# Side-chain edits in a minibinder against RimM

The target was the ribosome maturation factor RimM from Escherichia coli O8: MSKQLTAQAPVDPIVLGKMGSSYGIRGWLRVFSSTEDAESIFDYQPWFIQKAGQWQQVQLESWKHHNQDMIIKLKGVDDRDAANLLTNCEIVVDSSQLPQLEEGDYYWKDLMGCQVVTTEGYDLGKVVDMMETGSNDVLVIKANLKDAFGIKERLVPFLDGQVIKKVDLTTRSIEVDWDPGF

The starting design was a helical minibinder of 92 residues: SDAARARRKQFQKEIKAMNDKQLQKLMARLQDEVQAQIEAEKDGARKFRGKPRLKEFRRFVAGLKDLGEAEQIALLKILIFLLLVNYGLTIN

Structure prediction before any mutation:
Amino acid sequence: MSKQLTAQAPVDPIVLGKMGSSYGIRGWLRVFSSTEDAESIFDYQPWFIQKAGQWQQVQLESWKHHNQDMIIKLKGVDDRDAANLLTNCEIVVDSSQLPQLEEGDYYWKDLMGCQVVTTEGYDLGKVVDMMETGSNDVLVIKANLKDAFGIKERLVPFLDGQVIKKVDLTTRSIEVDWDPGF
Amino acid sequence: SDAARARRKQFQKEIKAMNDKQLQKLMARLQDEVQAQIEAEKDGARKFRGKPRLKEFRRFVAGLKDLGEAEQIALLKILIFLLLVNYGLTIN
């Protein structure tokens, strides 16, 4: 834990938990999670801690349950003295690590109301809903009142790259390779 | 690629022309073919992450009967398209 990681400091830090007391003499530590599902804290990487105003990245090697606690082993933290130096340090990630936990929320929130236009320039309408199917998500698109195909509502699967060609959240538009009469 | 895009366009054309009976028969066949692909891939004792998603997909398909006829048909067409593209299958 003595390595200086100034180039790897989190840009937008979010606290996910805290290091607890040392467990045993081989560097294990108790950990307290602030995540809704306590074990989810282990899915976010990399972890950072802050000591004396300086960020340090830590690498999780393993974790396990012990009674009602969770205990962790960090790379390079191999004895009780080293572990004790970390007690009460907050466990921090950069907020960019969290998009995968809210991937559906980001797509849902970011995609609602977007105009959907085909690669050939046809306006399919606006996104009003999204469906999880067990396969790709499906956009529900409310067609314009004067739709040339007489369609009131369209379904477009979110096949990134194949059907979804561009998502522009600045202009609030989605370009799709899709048959407007489908 | 241009060939892949042409294949997707042909799928849309053919699916668009199908009636409900044809769509239901095709969906049943495609689900069986996908299951067989997944089972073949795990013969080496390898865990395949797609199985949980396939169970969710089958449940979603089974739930379509609770929707109105027009909604059921529209969703069935999309789900068939997804299976054909994602698993490299054919309409025949």
């Amino acid at each position: 834990m003595s390595k200086q990681l100034t180039a790897q400091a989190p840009v937008d830090p979010i606290v996910l938990g805290k290091m607890g007391s040392s467990y045993g003499i081989r560097g294990w530590l108790r950990v307290f999670s602030s995540t809704e599902d306590a074990e989810s804290i282990f899915d976010y990487q990399p972890w950072f801690i802050q000591k004396a105003g300086q960020w340090q990245q830590v690498q999780l090697e393993s974790w396990k349950h012990h009674n009602q606690d969770m205990i962790i082993k960090l790379k390079g933290v191999d004895d009780r003295d080293a572990a004790n130096l970390l007690t009460n340090c907050e466990i921090v990630v950069d907020s960019s690590q969290l998009p995968q936990l809210e991937e559906g929320d980001y797509y849902w929130k970011d995609l609602m109301g977007c105009q959907v236009v085909t690669t050939e320039g046809y306006d399919l309408g606006k996104v009003v809903d999204m469906m999880e199917t067990g396969s790709n998500d499906v956009l529900v698109i409310k067609a314009n009142l004067k739709d040339a195909f007489g369609i009131k509502e369209r379904l477009v699967p979110f096949l990134d790259g194949q059907v979804i060609k561009k998502v522009d959240l600045t202009t609030r538009s989605i370009e799709v390779d899709w048959d407007p009469g489908f | 690629s241009d060939a892949a895009r042409a294949r997707r366009k042909q799928f849309q054309k053919e699916i668009k022309a199908m009636n409900d009976k044809q769509l239901q028969k095709l969906m049943a066949r495609l689900q069986d073919e996908v299951q067989a692909q997944i089972e073949a891939e795990k013969d080496g004792a390898r865990k395949f992450r797609g199985k949980p998603r396939l169970k969710e997909f089958r449940r979603f398909v089974a739930g379509l009967k609770d929707l109105g006829e027009a909604e059921q048909i529209a969703l069935l067409k999309i789900l068939i398209f997804l299976l054909l593209v994602n698993y490299g299958l054919t309409i025949n």

At the outset, binder helix 1 lay along RimM's C-terminal tail, from Asp177 to Phe182. Helix 4 covered a hydrophobic surface that included target Val138, Leu155, Pro157 and Leu159, while helix 3 met the target loop around Gly134.

All structures and binding changes were computed, not measured at the bench. Each mutant was compared with the parent sequence, meaning the best design up to that point.

## Arginine 5 to histidine, isoleucine 78 to tryptophan, asparagine 86 to leucine

With these edits in place, predicted binding was far weaker than for the parent sequence. Binder Arg5 had paired with target Asp177, Ile78 had sat on the hydrophobic surface, and Asn86 had hydrogen-bonded to target Ser135 and Asn136. The mutant could not be placed reliably, so crowding by the tryptophan is only a guess.

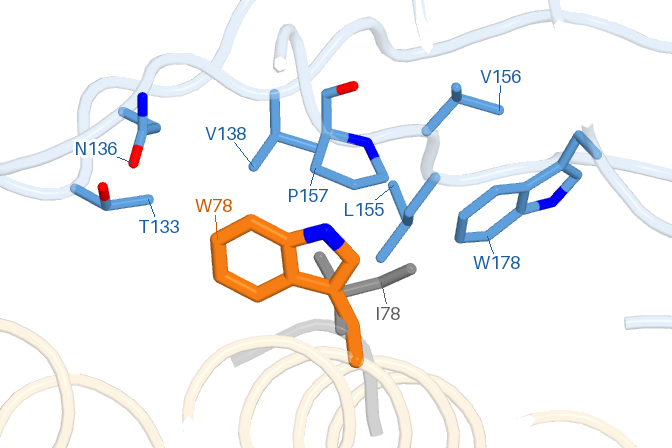
Isoleucine 78 to tryptophan, with the old side chain gray, the new one orange, and target residues including Val138, Leu155 and Pro157 blue. Dashes in these pictures mark polar contacts in a single prediction; the text follows the consensus of the predictions, so the two can differ.

## Glutamate 56 to lysine, isoleucine 78 to valine, asparagine 86 to glutamate

This mutant was predicted to bind more avidly, and it became the parent sequence. Binder Glu56 had only grazed the target loop, whereas Lys56 formed a salt bridge with its Glu132. Val78 kept target Val138, Leu155 and Pro157 but gave up Trp178 and Phe182, and binder Glu86 bonded only to Ser135. The charge reversal plausibly helped, though it was not tested alone.

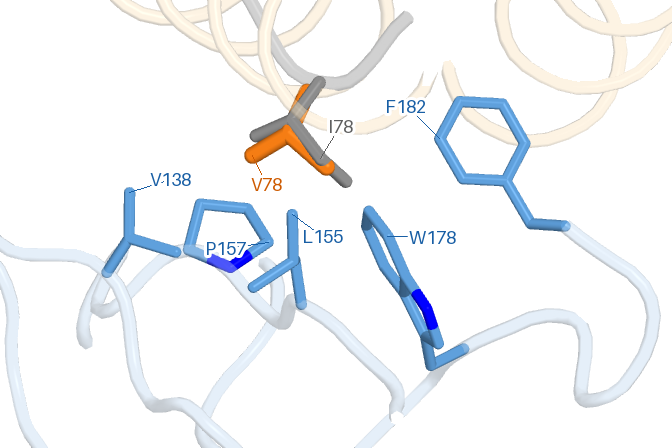
Isoleucine 78 to valine, with target Val138, Leu155, Pro157, Trp178 and Phe182.

## Phenylalanine 57 to valine, leucine 75 to lysine, leucine 82 to glycine

These changes hurt predicted binding. Binder Leu82 had rested against target Asn136, Pro157 and Leu159, packing that glycine could not supply. Val57 lost target Thr133, while Lys75 kept the leucine's partners. The glycine may also have loosened helix 4.

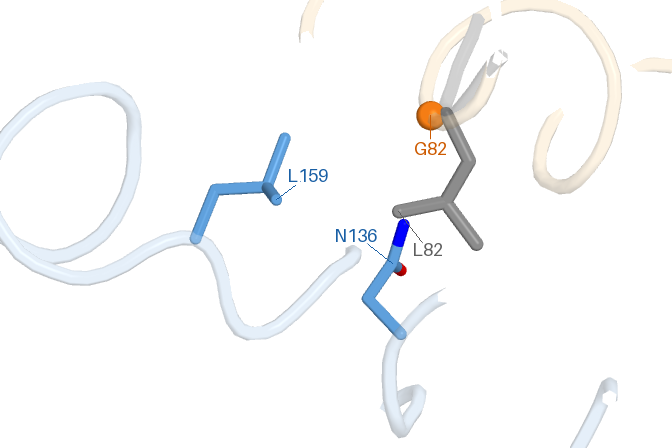
Leucine 82 to glycine near target Asn136 and Leu159, with the old binder overlaid on the new pose.

## Aspartate 20 to leucine, phenylalanine 57 to valine, leucine 75 to lysine

With this set, modelled binding was stronger, and all three edits were carried forward. The binder shifted, leaving Val57 against target Gly134 alone. Lys75 still lay on target Met131 and Leu155, presumably through its aliphatic stem. Binder position 20 made no lasting contact either way, so keeping Leu82 may explain the contrast with the previous mutant, although Leu20 could have acted indirectly.

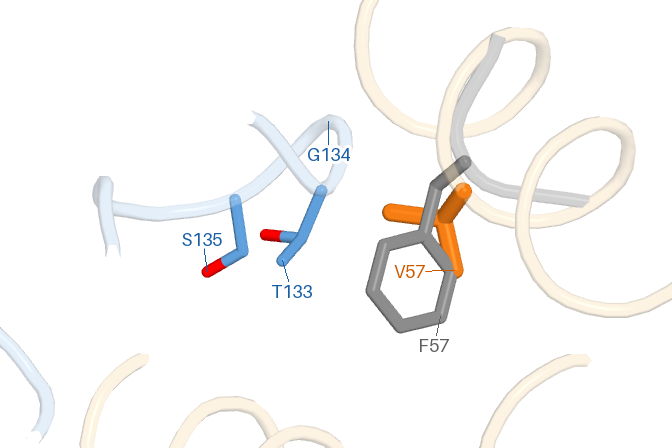
Phenylalanine 57 to valine beside target Thr133, Gly134 and Ser135, with the old binder overlaid on the new pose.

## Arginine 5 to histidine, arginine 8 to tyrosine, arginine 53 to serine

This mutant was expected to bind far less avidly. Binder His5 replaced a salt bridge to target Asp177 with a hydrogen bond, and Tyr8 touched target Gln162 without the arginine's hydrogen bonds. Ser53 gained a backbone bond to target Gly134, apparently too little to offset removing positive charge beside an acidic tail.

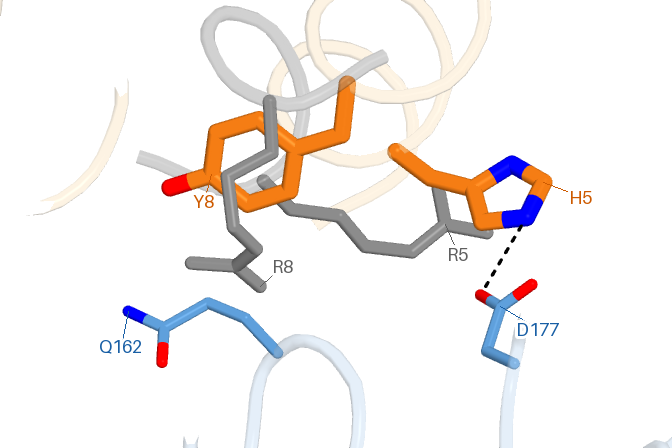
Arginine 8 to tyrosine and arginine 5 to histidine, with target Gln162 and Asp177.

## Lysine 9 to histidine, lysine 16 to tyrosine, lysine 77 to isoleucine

These changes badly hurt computed binding. Binder Lys9 and Lys16 had formed salt bridges with target Asp177 and Asp179. His9 managed only a hydrogen bond, Tyr16 kept only target Phe182, and Ile77 lost touch with that ring. The lysines probably supplied both charge and reach.

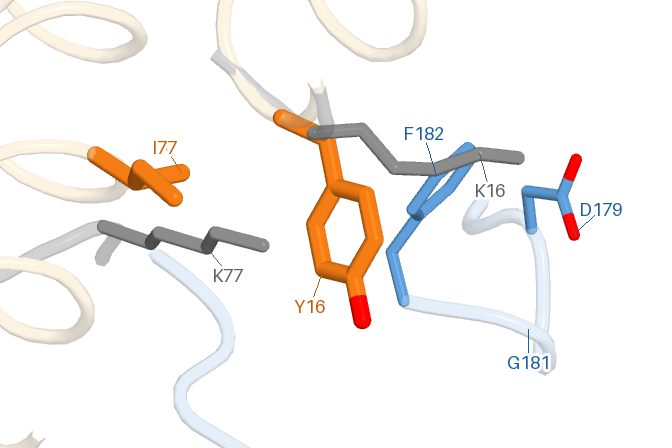
Lysine 16 to tyrosine and lysine 77 to isoleucine, with target Asp179, Gly181 and Phe182.

## Arginine 5 to asparagine, isoleucine 15 to methionine, phenylalanine 48 to asparagine

With these edits, predicted binding was about the same, and the parent sequence stayed. Binder Asn5 lost the bridge to target Asp177, while Met15 preserved contact with Phe182. In a shifted pose, binder position 48 exchanged target Glu39, Trp63 and His65 for Tyr44, Gln45 and Gln97. Either the bridge was dispensable or the new contacts compensated.

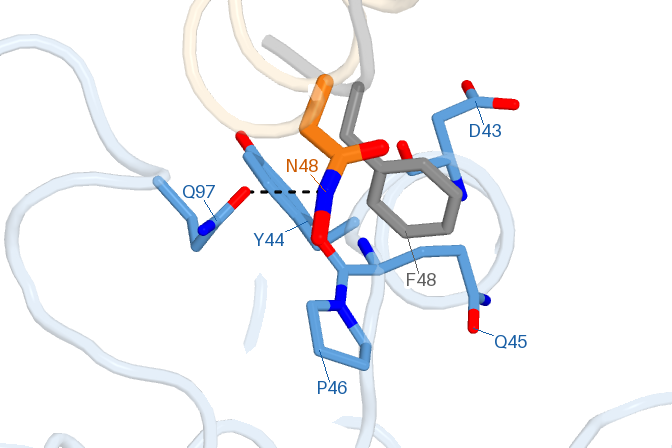
Phenylalanine 48 to asparagine near target Tyr44, Gln45 and Gln97, with the old binder overlaid on the new pose.

## Alanine 45 to arginine, phenylalanine 48 to arginine, valine 57 to phenylalanine

This mutant was predicted to bind less avidly. The pose moved, and binder Arg48 paired with target Glu39 but lost Trp63 and His65. Binder Arg45 found no stable partner, while Phe57 regained target Thr133 and Ser135. The lost aromatic packing may have outweighed these gains, or valine may have suited position 57 better.

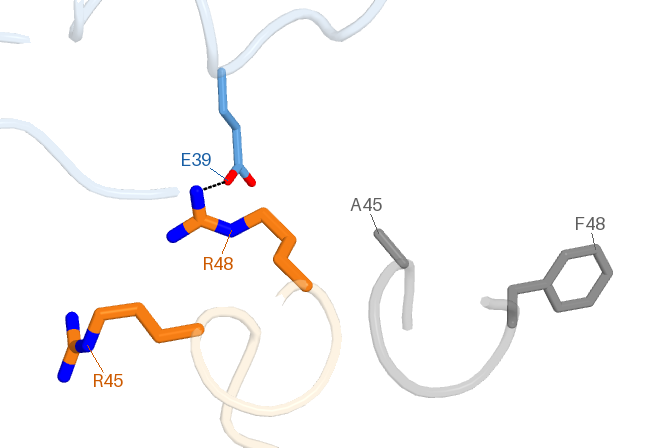
Phenylalanine 48 to arginine and alanine 45 to arginine, with target Glu39 and the old binder overlaid on the new pose.

## Phenylalanine 48 to arginine, phenylalanine 60 to threonine, leucine 82 to glycine

These changes weakened modelled binding. Binder Arg48 had no steady partner, and Gly82 only brushed the target. Thr60 traded the ring's packing along target Met131 to Thr133 for a hydrogen bond to the Thr133 backbone. Three hydrophobic side chains went together, so none can be blamed alone.

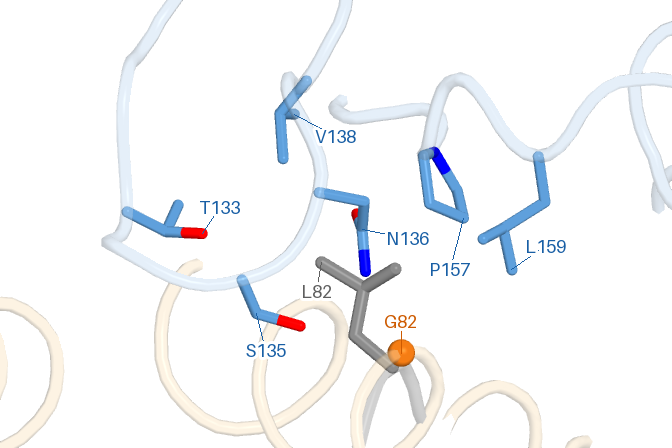
Leucine 82 to glycine, with target Ser135, Asn136, Pro157 and Leu159.

## Arginine 8 to leucine, glutamine 12 to phenylalanine, phenylalanine 60 to methionine

With these edits in place, computed binding was far weaker. The binder shifted, and Leu8 lost the hydrogen bonds to target Gln162. Phe12 lay against the target tail but could not bond to the Asp179 backbone as glutamine had. Met60 retained target Met131 and Thr133, making the polar losses on helix 1 the likelier cause.

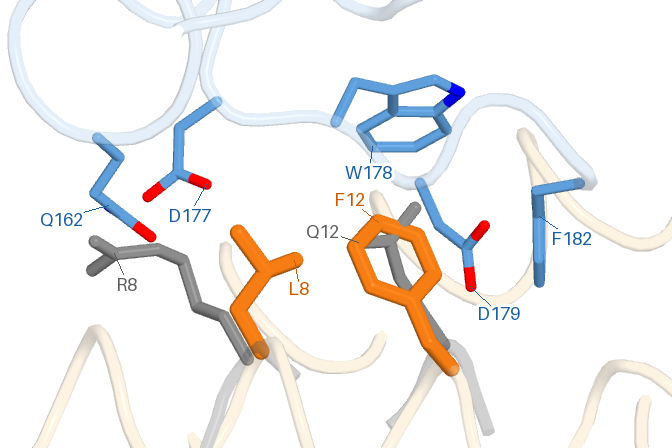
Glutamine 12 to phenylalanine and arginine 8 to leucine, with target Gln162, Trp178, Asp179 and Phe182.

## Glutamine 12 to isoleucine, lysine 51 to histidine, phenylalanine 60 to arginine

This mutant was expected to bind less tightly. In an altered pose, binder Ile12 kept packing on the tail but lost the bond to target Asp179, a possible cost of removing the amide. Arg60 held target Met131 and bonded to the Glu132 backbone but left Thr133. Binder His51 scarcely reached RimM.

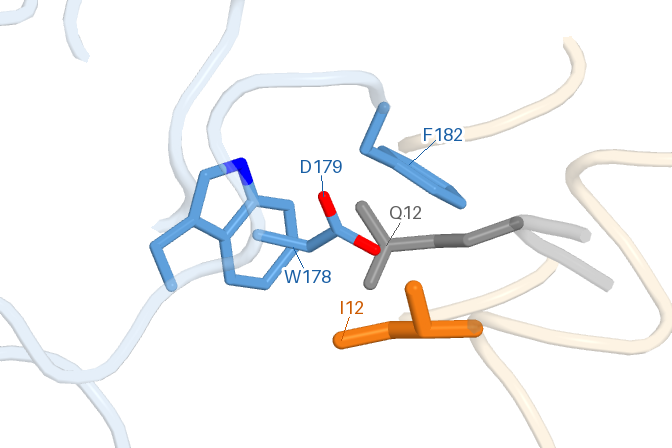
Glutamine 12 to isoleucine, with target Trp178, Asp179 and Phe182.

## Isoleucine 15 to tyrosine, alanine 74 to tyrosine, lysine 77 to isoleucine

These changes sharply reduced predicted binding, which the local contacts did not explain. Binder Tyr15 and Ile77 still met target Phe182, and Tyr74 engaged target Arg154 and Leu155 where alanine had hardly reached. The pose shifted and binder Arg8 rearranged, so the added bulk may have unseated the binder.

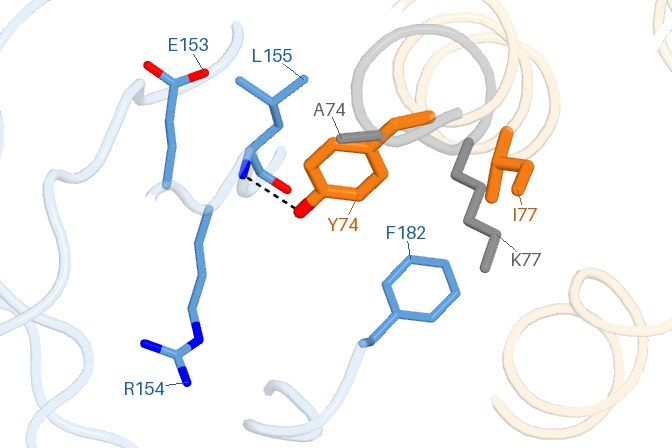
Alanine 74 to tyrosine and lysine 77 to isoleucine, with target Arg154, Leu155 and Phe182.

## Alanine 45 to phenylalanine, phenylalanine 48 to arginine, proline 52 to arginine

With these helix 3 edits, predicted binding was stronger, and the mutant became the parent sequence. Binder Pro52 had made no steady contact, but Arg52 formed salt bridges with target Asp37, Glu39 and Asp43, a cluster well suited to a guanidinium group. Binder Phe45 settled on target Leu60 and Glu61. Binder Arg48 lost most of the former ring's contacts, so the gain probably came from the other two edits.

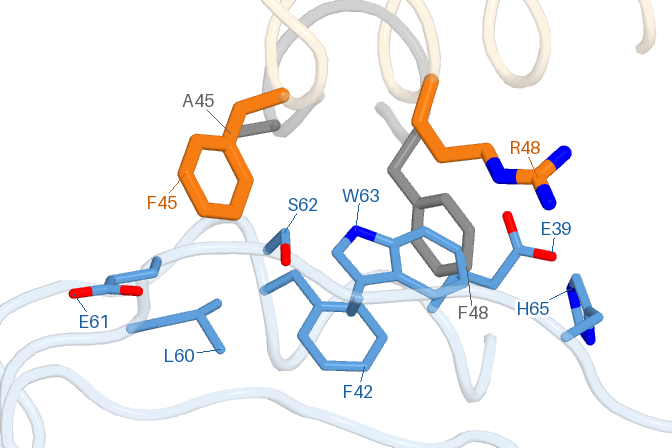
Phenylalanine 48 to arginine and alanine 45 to phenylalanine, with target Glu39, Leu60, Glu61 and Trp63.

## Glutamine 12 to phenylalanine, valine 78 to tryptophan, phenylalanine 81 to arginine

This mutant was predicted to bind far less avidly, and no trustworthy pose emerged. Binder Val78 and Phe81 had covered the hydrophobic surface around target Pro157, while Gln12 had lain on the tail. Forcing bulk and charge onto that surface was probably costly, and both mutants carrying Trp78 failed similarly.

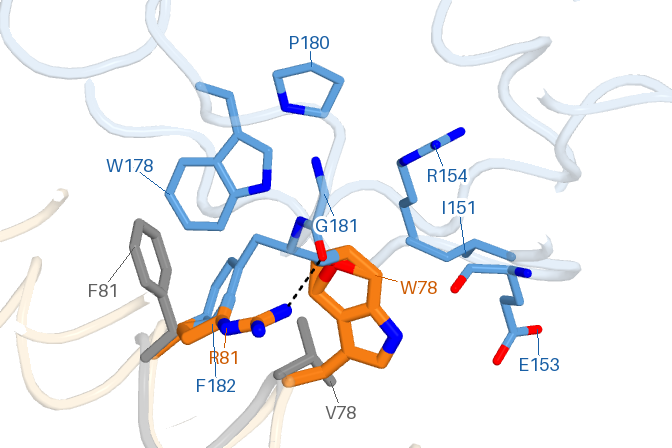
Valine 78 to tryptophan and phenylalanine 81 to arginine, with target Arg154, Trp178 and Phe182 and the old binder overlaid on the new pose.

## Glutamine 12 to isoleucine, lysine 56 to asparagine, lysine 77 to tyrosine

These changes hurt computed binding. Binder Ile12 exchanged target Trp178 for Asp179, and nearby Arg8 left target Gln162 for Asp177. Binder position 56 was marginal before and after, and Tyr77 kept target Phe182, which points tentatively to the disturbance on helix 1.

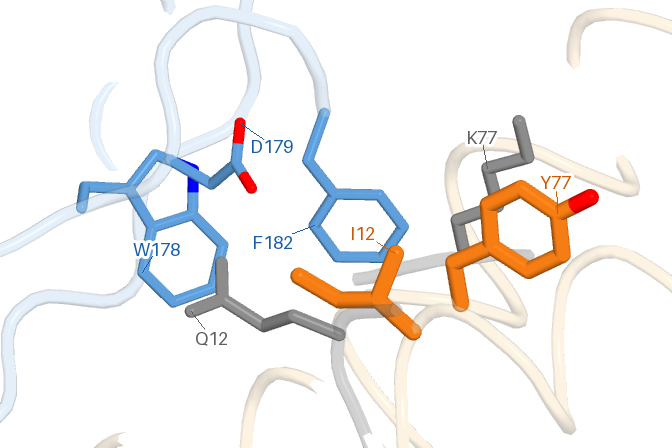
Glutamine 12 to isoleucine and lysine 77 to tyrosine, with target Trp178, Asp179 and Phe182.

## Glutamine 31 to leucine, phenylalanine 45 to alanine, valine 57 to leucine

With these edits, modelled binding was essentially unchanged, and they were not kept. Binder Ala45 lost target Leu60 and Glu61, Leu57 only skimmed the target loop, and position 31 remained off the interface. A new salt bridge from binder Arg48 to target Asp43 may have made up for the missing ring.

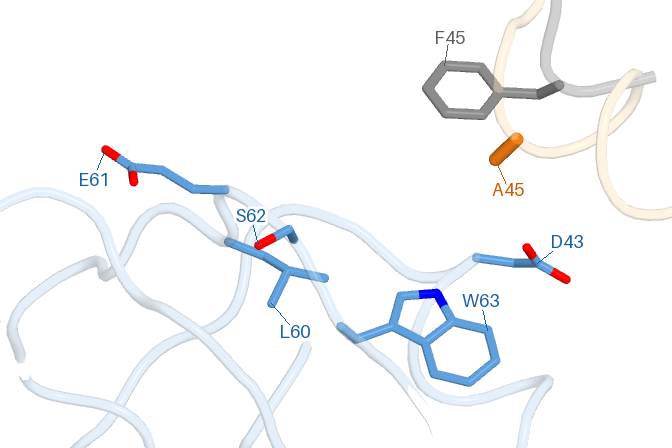
Phenylalanine 45 to alanine, with target Asp43, Leu60, Glu61 and Trp63.

## Lysine 16 to tyrosine, arginine 49 to asparagine, lysine 77 to tyrosine

This mutant was expected to bind much less avidly. Binder Tyr16 and Asn49 gained hydrogen bonds but forfeited salt bridges to target Asp179 and Asp43, respectively. Binder Tyr77 came away from target Phe182. Neutral groups again seemed poor substitutes for charges at these acidic sites.

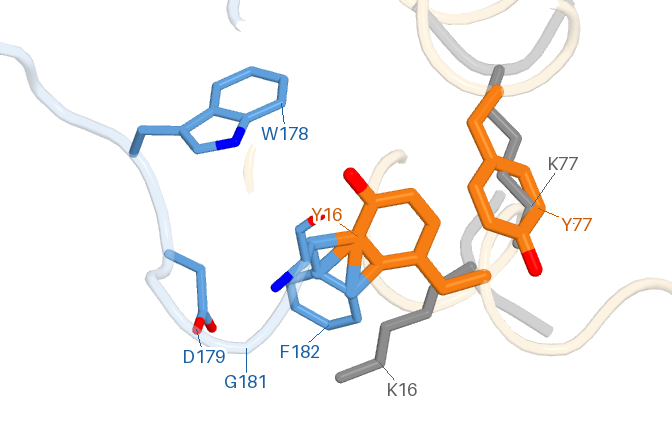
Lysine 16 to tyrosine and lysine 77 to tyrosine, with target Trp178, Asp179, Gly181 and Phe182.

## Glutamine 35 to glutamate, phenylalanine 45 to arginine, leucine 82 to glycine

These changes were roughly neutral for predicted binding and were not kept. Binder Gly82 again shed the leucine's packing, Glu35 made no lasting contact, and Arg45 moved to target Asp43. Binder Arg48 and Lys55 gained salt bridges to target Asp43 and Glu39, suggesting that helix 3 could offset the loss of Leu82.

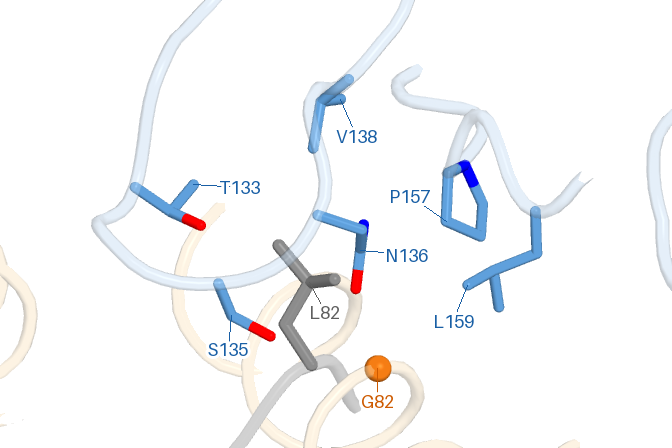
Leucine 82 to glycine, with target Ser135, Asn136, Val138 and Pro157.

## The best design and what RimM wants

The best design, predicted to bind far better than the start and with a confidently modelled interface, was: SDAARARRKQFQKEIKAMNLKQLQKLMARLQDEVQAQIEAEKDGFRKRRGKRRLKKVRRFVAGLKDLGEAEQIAKLKVLIFLLLVEYGLTIN

It differed from the start by carrying Leu20, Phe45, Arg48, Arg52, Lys56, Val57, Lys75, Val78 and Glu86.

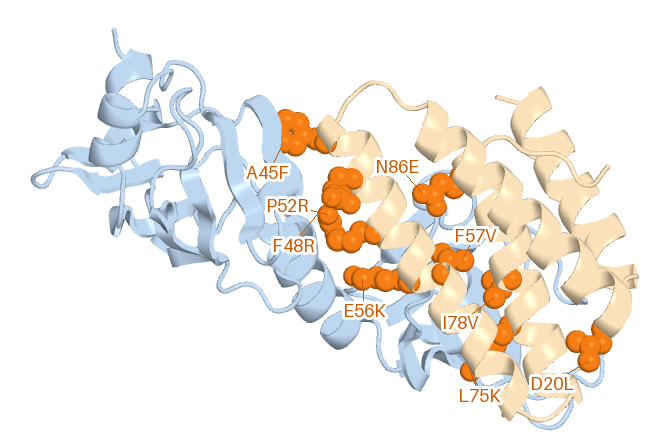
The final complex, with the target pale blue, the binder pale orange and side chains that differ from the start as orange spheres.

Because edits came in groups, preferences at single positions remain inferences. On binder helix 1, the predictions favored long basic side chains: Arg8 for target Gln162, and Lys9 and Lys16 for target Asp177 and Asp179, with Arg5 more negotiable. They also favored glutamine at 12, an aliphatic residue or methionine at 15, and lysine at 77 on helix 4, all gathered around target Phe182.

Against the hydrophobic surface, they favored a compact nonpolar residue at binder position 78, phenylalanine at 81 and, less strictly, leucine at 82. On helix 3, they favored Phe60 against target Met131 and Thr133, and arginines at 49 and 52 facing the acidic patch of target Asp37, Glu39 and Asp43. Binder Phe45 appeared replaceable.

The predictions went against mutants that stripped several basic residues from the interface, made position 12 hydrophobic, put large aromatics at 15, 74 or 78, or placed a charge at 81.